# Tuning a Two-Helix Binder Against a Microcompartments Protein

The target is a Microcompartments protein from Synergistales.

Target sequence: MEKALATIESISVARGYQIADSMLKSASISLYYASTTCPGKFLIIVGGQVSAVKTALNRALDVGKEMVVDYMFLPNIHPQVISALTCSTEVKDIKDLGVVEAMSAPSVLEAADAAVKASRVNLIEVRVGRGMGSKSFFSVTGDISDVKNAVKAAEGVISSRGLLVEAVVISRPHKDLVGVLG

Starting binder: NVFEATAQRTLEYLQEFLEAASLTIFNYRRSGGKMTRKELLELLGKQYRYFLRRVRRAWGAAFRIARRQAAQ

Structure prediction before any mutation:
């Protein structure tokens, strides 16, 4: 149902509240995240129809001005990214594992979208904010060649900006590791 | 110890569930009818099952690890 996703990261918490308020007032959007991530930063993630999300993002940039340190707009968001953001993924089996970590939530979300579009993988988790500071990560599972392709696509999205922290592929992860994923 | 770590992860999963569910309800109320009651209940159900699955997996692994350590 959701067609687009946008993120805004503000270096000011106070301005972050103003941004979120203005976005919600400007368009019919869904709110997926609006909270502090680390001292002095505020992350907002919204979704909806393309025109609504674009309107909200434009308002966010107008209100946030110099306080906006990162943003992202994806007009054709893959449904799995929404499921991961809402903690509603239905991954039955974990096969081979890919994990991609980056310096910002916007870049991780864009990279996760690219990963699931690049090959036949399933998102297990997208973790942004909450105890991660400005770092974020996602994980995918699938057959080894699909996982490698997905990780490569994600790296391409974020490495050119110096935002990549680490990307790994784990073949046949240990059963105990699988139990603590997630 | 593995049980203490697993209990801590369970609390994190619960917090994630409660926050995700709260935003789902917020978005439903704000949707102006675009999200149906059926869609709301379906998403909340998926969020609850996701939470339960993570808890079950974590404790299953915790007990396997504990049994293996006791056998050494």
């Amino acid at each position: 149902m959701e067609k687009a996703l946008a993120t805004i990261e503000s270096i000011s918490v106070a301005r972050g509240y103003q941004i979120a308020d203005s976005m919600l007032k400007s368009a019919s959007i869904s709110l997926y995240y609006a909270s502090t991530t680390c001292p002095g930063k505020f992350l907002i993630i919204v979704g909806g129809q393309v025109s609504a999300v674009k309107t909200a993002l434009n308002r966010a940039l107008d209100v946030g001005k110099e306080m906006v340190v990162d943003y992202m707009f994806l007009p054709n968001i893959h449904p799995q990214v929404i499921s991961a953001l809402t903690c509603s993924t239905e991954v039955k089996d974990i096969k081979d594992l890919g994990v991609v970590e980056a310096m910002s939530a916007p870049s991780v979300l864009e990279a996760a979208d690219a990963a699931v579009k690049a090959s036949r993988v399933n998102l297990i988790e997208v973790r942004v904010g909450r105890g991660m500071g400005s770092k974020s990560f996602f994980s995918v599972t699938g057959d080894i060649s699909d996982v490698k392709n997905a990780v490569k696509a994600a790296e391409g999205v974020i490495s050119s900006r110096g935002l990549l922290v680490e990307a790994v592929v784990i073949s046949r992860p240990h059963k105990d590791l699988v139990g603590v994923l997630g | 110890n593995v049980f203490e770590a697993t209990a801590q992860r369970t609390l994190e999963y619960l917090q994630e569930f409660l926050e995700a569910a709260s935003l789902t309800i917020f978005n439903y109320r704000r949707s102006g009818g675009k999200m149906t009651r059926k869609e709301l209940l379906e998403l909340l159900g998926k969020q609850y099952r996701y939470f339960l699955r993570r808890v079950r997996r974590a404790w299953g692994a915790a007990f396997r690890i504990a049994r293996r350590q006791a056998a050494q």

Every structure and every outcome described here is computed by prediction, not measured in a laboratory.

## Arginine 54 to isoleucine, alanine 58 to serine

The starting design is the first incumbent, and a variant replaces it only if predicted affinity is higher. Both mutations sit in the binder's helix 2. Arg54 forms a salt bridge with the target's Glu125 and hydrogen-bonds to the backbone of Gly182, while Ala58 pairs backbone to backbone with the target's Gly179.

Predicted affinity is lower, so the incumbent stays. The binder shifts on the target: Ile54 now rests against the target's Ile11 and Val69, and Ser58 only grazes Ile11. A likely reason is that isoleucine, being uncharged, cannot replace the salt bridge to Glu125.

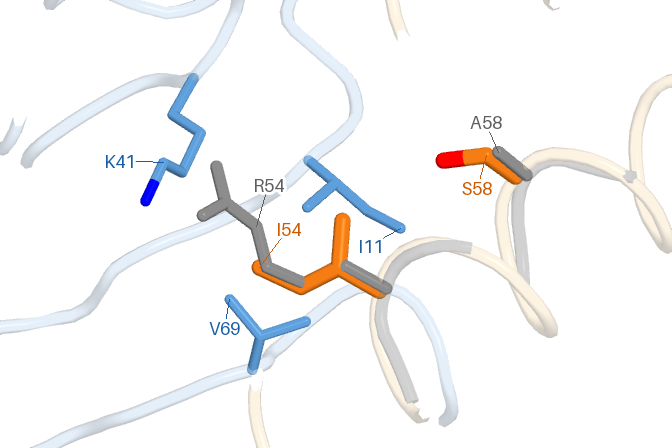
Arginine 54 to isoleucine and alanine 58 to serine, with the old side chains in gray, the new ones in orange and the target's Ile11, Lys41 and Val69 in blue; the old binder is laid onto the new pose. Here and below, any dashes link polar atoms that lie close in one sampled model; only those that persist from model to model count as bonds in the text.

## Tyrosine 13 to arginine, glutamine 15 to glutamate, glutamate 16 to arginine

These three mutations lie in helix 1. Tyr13 lightly brushes the target's Val180, Leu181 and Gly182, and Gln15 has no lasting contact. Glu16 bridges to the target's Arg127 but also sits near the like-charged Glu125.

Predicted affinity is higher, and all three mutations carry forward in a new incumbent. The side chain of Arg13 hydrogen-bonds to the backbone of Val180 and Gly182, and that of Arg16 to the backbone of Gly182. Arg16 also lies against Arg127 despite the shared charge. Long, polar arginines probably suit this stretch of exposed target backbone. Glu15 still lacks a steady partner here.

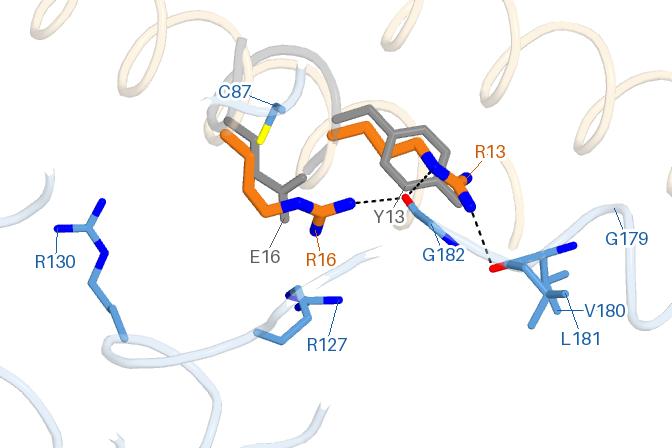
Tyrosine 13 to arginine and glutamate 16 to arginine, shown with the target's Cys87, Arg127, Arg130, Gly179, Val180, Leu181 and Gly182.

## Lysine 46 to serine, alanine 58 to arginine, arginine 68 to phenylalanine

All three positions are in helix 2. In the incumbent, Lys46 lies against the target's Ser88 and Glu90, Ala58 keeps its backbone pairing with Gly179, and Arg68 forms a salt bridge with Asp176.

Predicted affinity is much lower. Ser46 reaches only Ser88, and Phe68 finds no steady partner. Arg58 does gain contact with Val180, including a hydrogen bond to its backbone. Losing positive charge near two acidic target residues may explain the drop, though the three mutations are not separated.

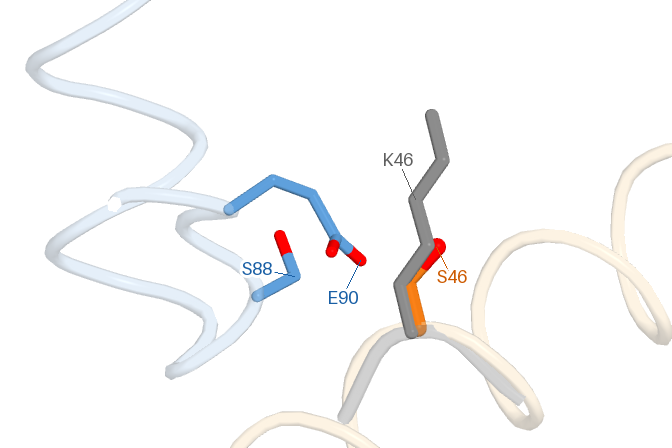
Lysine 46 to serine beside the target's Ser88 and Glu90.

## Leucine 43 to glutamine, arginine 54 to isoleucine

Position 54 returns, now with Arg13 and Arg16 in place. In this incumbent Arg54 merely rests against the target's Gly182, and its bridge to Glu125 is gone. Leu43, also in helix 2, just reaches the target's Thr86 and Ser88.

This time predicted affinity is higher, and both mutations are kept. Gln43 hydrogen-bonds to Thr86 and Ser88, while Ile54 holds the same contact with Gly182. Glutamine's polarity plausibly suits these two hydroxyl-bearing residues, but the gain belongs to the pair.

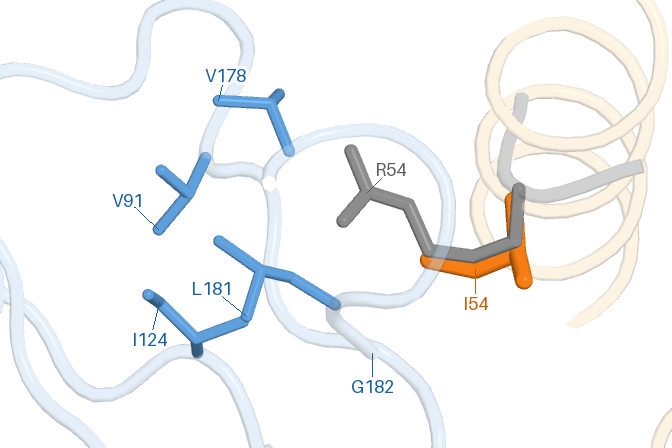
Arginine 54 to isoleucine, with the target's Val91, Ile124, Val178, Leu181 and Gly182.

## Glutamate 15 to phenylalanine, arginine 30 to glutamine, glutamine 47 to glutamate, tyrosine 50 to isoleucine

In the new incumbent, Glu15 has found a salt bridge with the target's Arg130. Arg30, at the far end of helix 1, hydrogen-bonds to the backbone of Leu24 and Ala27. In helix 2, Gln47 bonds to the backbone of Thr86, and Tyr50 lies against Cys87, Ser88, Thr89 and Gly182.

Predicted affinity falls sharply. Phe15 and Gln30 have no steady contact, Glu47 only skims Thr86 and Ser88, and Ile50 leans on Ser88, Thr89 and Glu90. Uncharged Phe15 cannot keep the salt bridge, a probable part of a loss shared among four mutations.

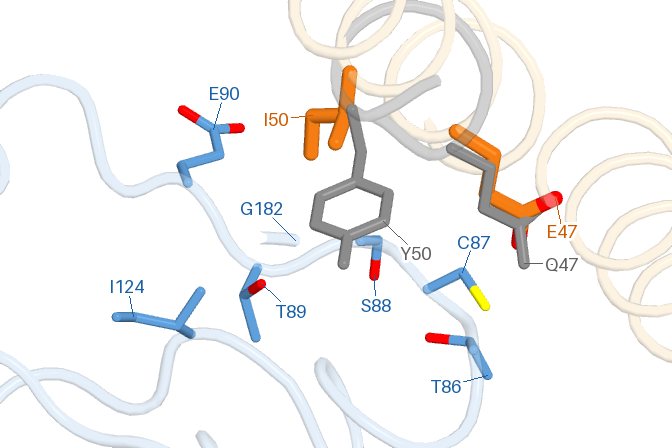
Tyrosine 50 to isoleucine and glutamine 47 to glutamate, near the target's Thr86, Cys87, Ser88, Thr89, Glu90, Ile124 and Gly182.

## Glutamine 47 to aspartate, arginine 57 to tyrosine

Gln47 again starts with its bond to the backbone of Thr86. Arg57, farther along helix 2, hydrogen-bonds to the backbone of the target's Val91 and Lys92 and rests against Val178 and Gly179.

Predicted affinity is far lower. The model does not settle on a dependable placement, so the new contacts cannot be read. Tyrosine's lack of arginine's charge and reach may matter, but Asp47 could be equally responsible.

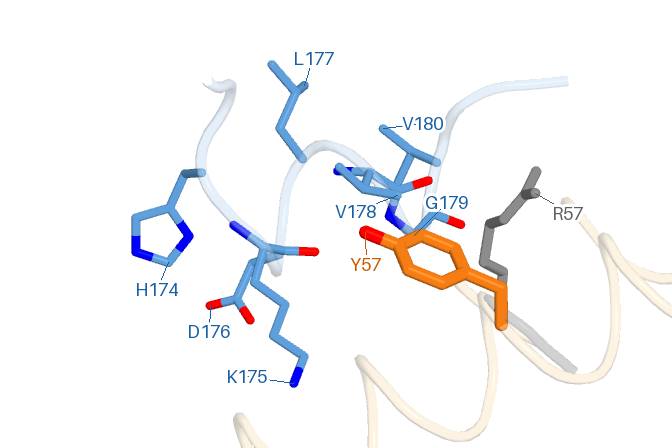
Arginine 57 to tyrosine, with the variant laid onto the earlier design's pose and the target's His174, Lys175, Asp176, Leu177, Val178, Gly179 and Val180.

## Glutamate 19 to aspartate, arginine 30 to alanine, glutamine 43 to asparagine, arginine 57 to histidine

Glu19, in helix 1, forms a salt bridge with the target's Arg130. Arg30, Gln43 and Arg57 have the hydrogen bonds already described.

Here too predicted affinity is much lower, with no trustworthy pose from which to read new contacts. Every replacement is shorter than the original, so lost reach is a reasonable suspicion. Which mutation matters most remains unknown.

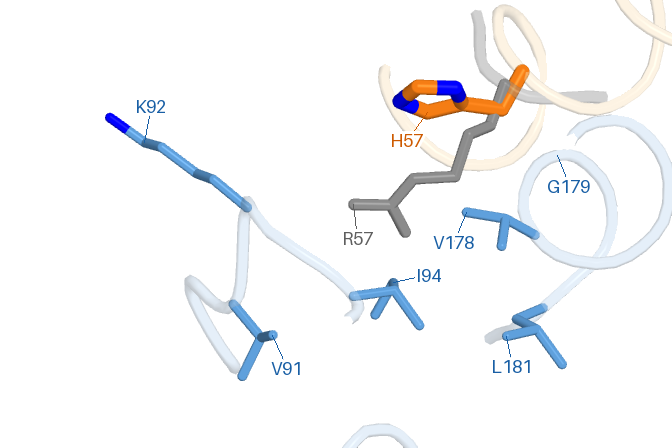
Arginine 57 to histidine, with the target's Val91, Lys92, Ile94, Val178, Gly179 and Leu181.

## Glutamine 47 to leucine, tyrosine 50 to phenylalanine

These helix 2 neighbors face the target's loop from Thr86 to Thr89. Gln47 bonds to the backbone of Thr86, and Tyr50 lies against Cys87, Ser88, Thr89 and Gly182.

Predicted affinity drops by a large margin. The placement is again unreliable, and the incumbent's contacts do not explain why two such modest changes cost so much.

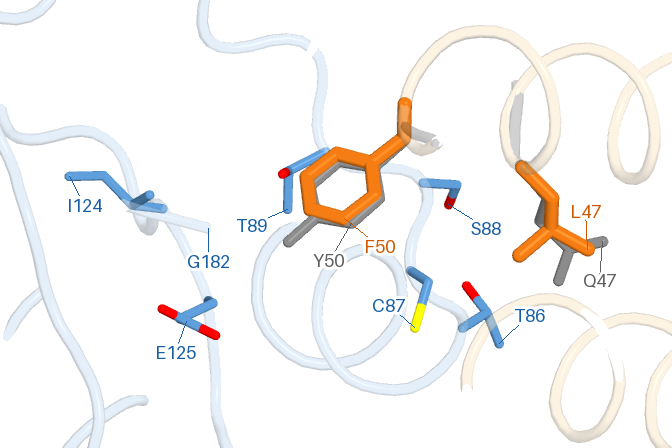
Tyrosine 50 to phenylalanine and glutamine 47 to leucine, near the target's Thr86, Cys87, Ser88, Thr89, Ile124, Glu125 and Gly182.

## Glutamate 15 to threonine, glutamate 19 to glutamine, arginine 53 to alanine, arginine 64 to glutamine

Glu15 and Glu19 both bridge to the target's Arg130. In helix 2, Arg53 hydrogen-bonds to the backbone of Thr89 and lies along Glu90 and Lys92. Arg64 bridges to Asp176 and bonds to the backbone of Lys175.

Predicted affinity is lower. Thr15, Gln19 and Ala53 have no lasting contact, and Gln64 just grazes Lys175. Ala53 is probably too small to reach what arginine reached, although the other losses may contribute.

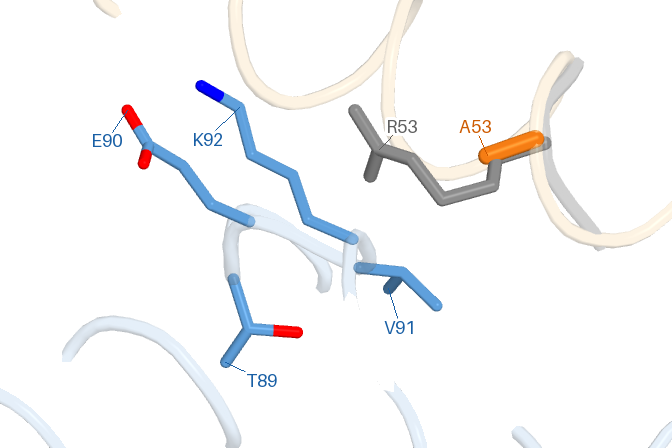
Arginine 53 to alanine beside the target's Thr89, Glu90, Val91 and Lys92.

## Lysine 46 to asparagine, isoleucine 54 to leucine, arginine 57 to phenylalanine, arginine 64 to glutamine

All four mutations fall in helix 2. Lys46 grazes the target's Cys87, Ser88 and Glu90, and Ile54 rests against Gly182. Arg57 and Arg64 keep their hydrogen bonds to the target's backbone.

The result is a much lower predicted affinity, and no pose firm enough to interpret. Phenylalanine's side chain cannot hydrogen-bond as Arg57 does, which may be part of the reason.

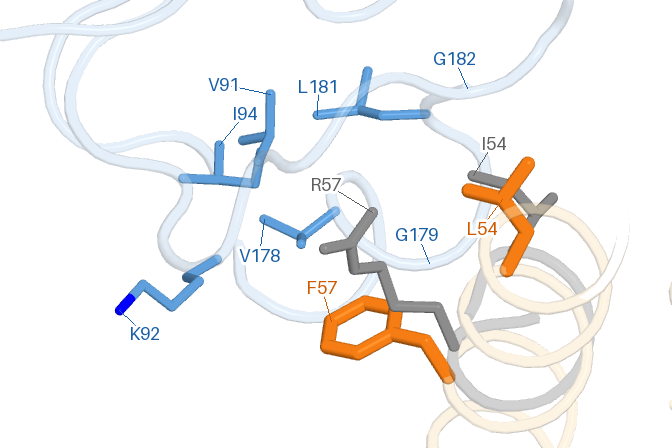
Arginine 57 to phenylalanine and isoleucine 54 to leucine, with the target's Val91, Lys92, Ile94, Val178, Gly179, Leu181 and Gly182.

## Arginine 53 to tyrosine, arginine 68 to histidine

Arg53 bonds to the backbone of the target's Thr89 and lies along Glu90 and Lys92. Arg68, near the end of helix 2, bridges to Asp176.

Predicted affinity is far lower. Tyr53 does make contacts, resting against Val91 and Lys92 and bonding to the backbone of Lys92, but His68 has none that last. Histidine is shorter and less reliably charged, so the lost bridge to Asp176 is a plausible cause.

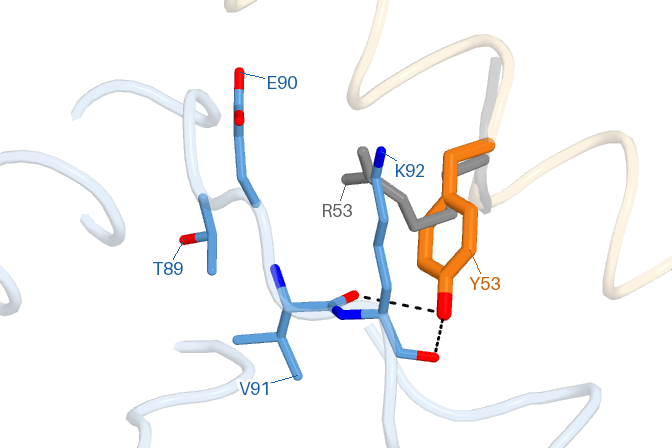
Arginine 53 to tyrosine, with the target's Thr89, Glu90, Val91 and Lys92.

## Leucine 23 to tyrosine, lysine 34 to isoleucine, arginine 53 to isoleucine

Leu23, in helix 1, sits against the target's Leu31 and Tyr32. Lys34, in the binder's loop, touches nothing steadily, and Arg53 starts as before.

Predicted affinity is essentially unchanged, so the incumbent stands. Tyr23 keeps both contacts, adds Tyr33 and bonds to the backbone of Ala34. Ile53 retains only a contact with Val91, and Ile34 has none. Tyrosine's added size and polarity may offset what is lost at position 53.

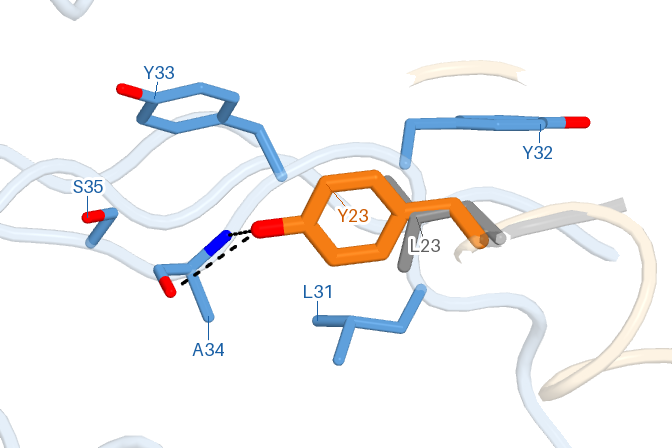
Leucine 23 to tyrosine, with the target's Leu31, Tyr32, Tyr33, Ala34 and Ser35.

## Glutamate 19 to glutamine, tyrosine 50 to tryptophan, glycine 60 to serine, alanine 61 to valine

Glu19 bridges to the target's Arg130, and Tyr50 lies against Cys87, Ser88, Thr89 and Gly182. Farther along helix 2, Gly60 has no steady contact and Ala61 lightly meets Asp176 and Gly179.

Predicted affinity is higher, and all four mutations enter the incumbent. Val61 sits more firmly against Asp176 and Gly179, as its larger side chain would suggest. Gln19 only grazes Arg130, Trp50 keeps Cys87 alone, and Ser60 remains without contact. The contacts at position 50 therefore do not account for the gain.

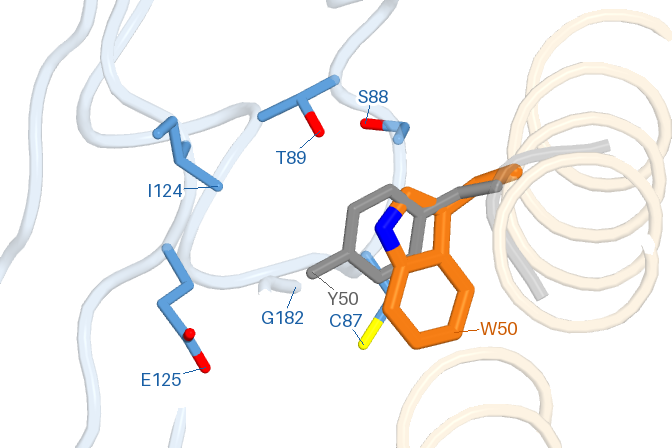
Tyrosine 50 to tryptophan, with the target's Cys87, Ser88, Thr89, Ile124, Glu125 and Gly182.

## Arginine 13 to lysine, tryptophan 50 to tyrosine, serine 60 to glycine

Arg13 now hydrogen-bonds to the backbone of the target's Gly179, Leu181 and Gly182. Trp50 rests against Cys87, and Ser60 is contact-free. Two of these mutations restore earlier residues.

Predicted affinity is lower. Lys13 bonds only to the backbone of Gly182 and lies near the like-charged Arg127. Tyr50 recovers Ser88 and Thr89, yet this does not rescue the variant. Lysine's smaller capacity for hydrogen bonding is a likely contributor.

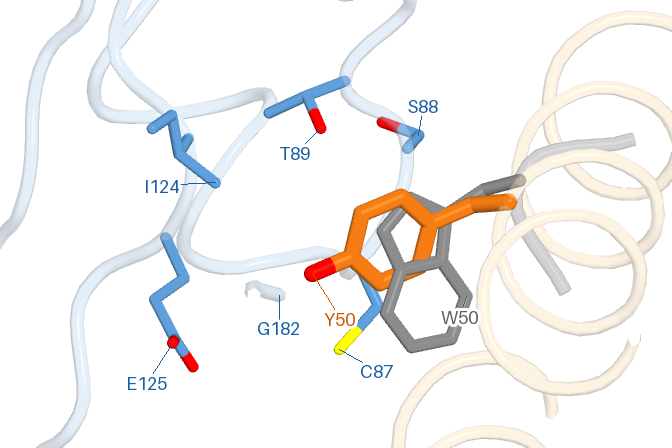
Tryptophan 50 to tyrosine, with the target's Cys87, Ser88, Thr89, Ile124, Glu125 and Gly182.

## Glutamine 47 to methionine, arginine 64 to glutamine

Gln47 bonds to the backbone of the target's Thr86. Arg64 bridges to Asp176 and bonds to the backbone of Lys175.

Predicted affinity barely moves, and the incumbent remains. Met47 skims Thr86, Cys87 and Ser88, while Gln64 has no steady contact. The lost contacts alone would suggest a penalty, so they do not explain this result.

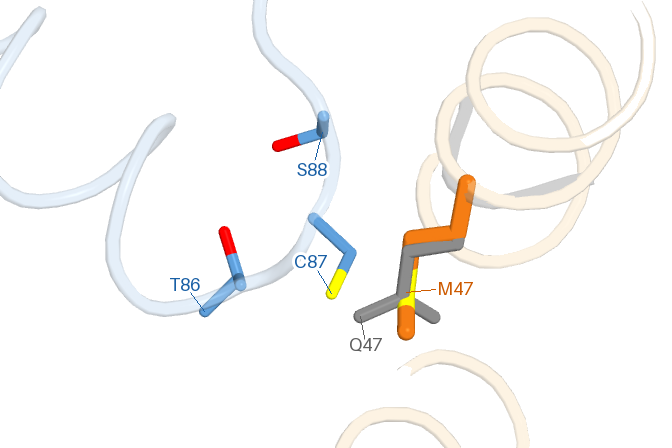
Glutamine 47 to methionine, with the target's Thr86, Cys87 and Ser88.

## Arginine 9 to methionine, glutamine 19 to glutamate, valine 61 to threonine

Arg9, early in helix 1, rests against the target's Val180. Gln19 grazes Arg130, and Val61 sits against Asp176 and Gly179.

Predicted affinity is about the same, which leaves the incumbent in place. Met9 and Thr61 preserve the contacts of the residues they replace, and Glu19 regains its salt bridge with Arg130. Threonine's similarity in size to valine may explain why it fits at 61.

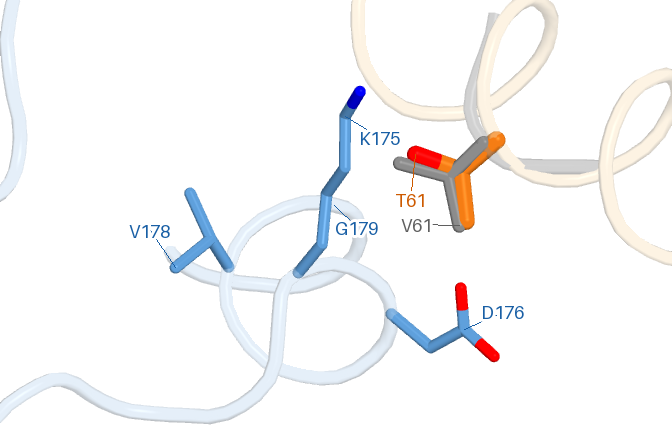
Valine 61 to threonine, with the target's Lys175, Asp176, Val178 and Gly179.

## Glutamine 19 to tryptophan, arginine 53 to valine

Gln19 again begins with only a light touch on the target's Arg130. Arg53 bonds to the backbone of Thr89 and Val91 and lies along Glu90 and Lys92.

Predicted affinity is lower. Trp19 finds no steady partner, and Val53 only brushes Val91. Valine is short and nonpolar, so it probably cannot replace arginine's bonds, though Trp19 may share the blame.

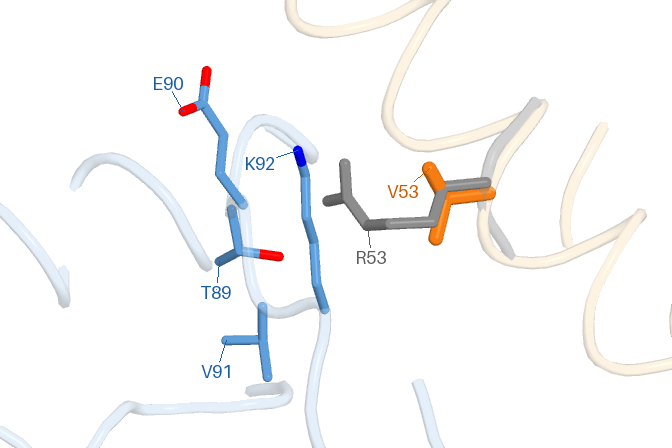
Arginine 53 to valine, with the target's Thr89, Glu90, Val91 and Lys92.

## The overall best design

The best design is the incumbent that introduced Gln19, Trp50, Ser60 and Val61, on top of Arg13, Glu15, Arg16, Gln43 and Ile54. Its predicted affinity is far higher than the starting binder's.

Final binder: NVFEATAQRTLERLERFLQAASLTIFNYRRSGGKMTRKELLEQLGKQYRWFLRIVRRAWSVAFRIARRQAAQ

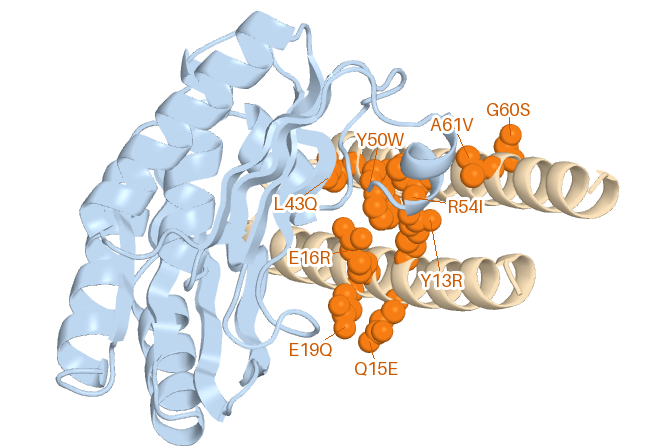
The whole final complex, with the target in pale blue, the binder in pale orange and the side chains that differ from the start as orange spheres.

## What this target wants from a binder

The predictions favor long, polar side chains where the target exposes its backbone. In helix 1, arginine at 13 and 16 serves the stretch around Gly179 to Gly182, and arginine at 30 serves Leu24 and Ala27. In helix 2, arginine at 57 looks most valuable: tyrosine, histidine and phenylalanine there all accompany large losses, though never alone. Arginine is also the safer choice at 53, where alanine, valine and tyrosine accompany losses but isoleucine appears in a neutral variant.

Charge matters near Arg130, which glutamate at 15 can bridge, and near Asp176, which arginine at 68 can bridge. Position 19 accepts glutamine or glutamate. Gln43 suits Thr86 and Ser88, while Gln47 and Arg64 seem less critical, since replacing both together changes little.

Smaller nonpolar contacts complete the interface. Leucine or tyrosine fits at 23 against Leu31 and Tyr32, and valine or threonine at 61 against Asp176 and Gly179. Isoleucine at 54 fares well only after helix 1 gains its arginines. Tryptophan is favored at 50, for reasons the contacts leave unclear.

What to avoid, according to these predictions, is trimming the arginines at 30 and 57 or removing several charged contacts at once. Because most mutations were tested in groups, each single-position lesson remains tentative.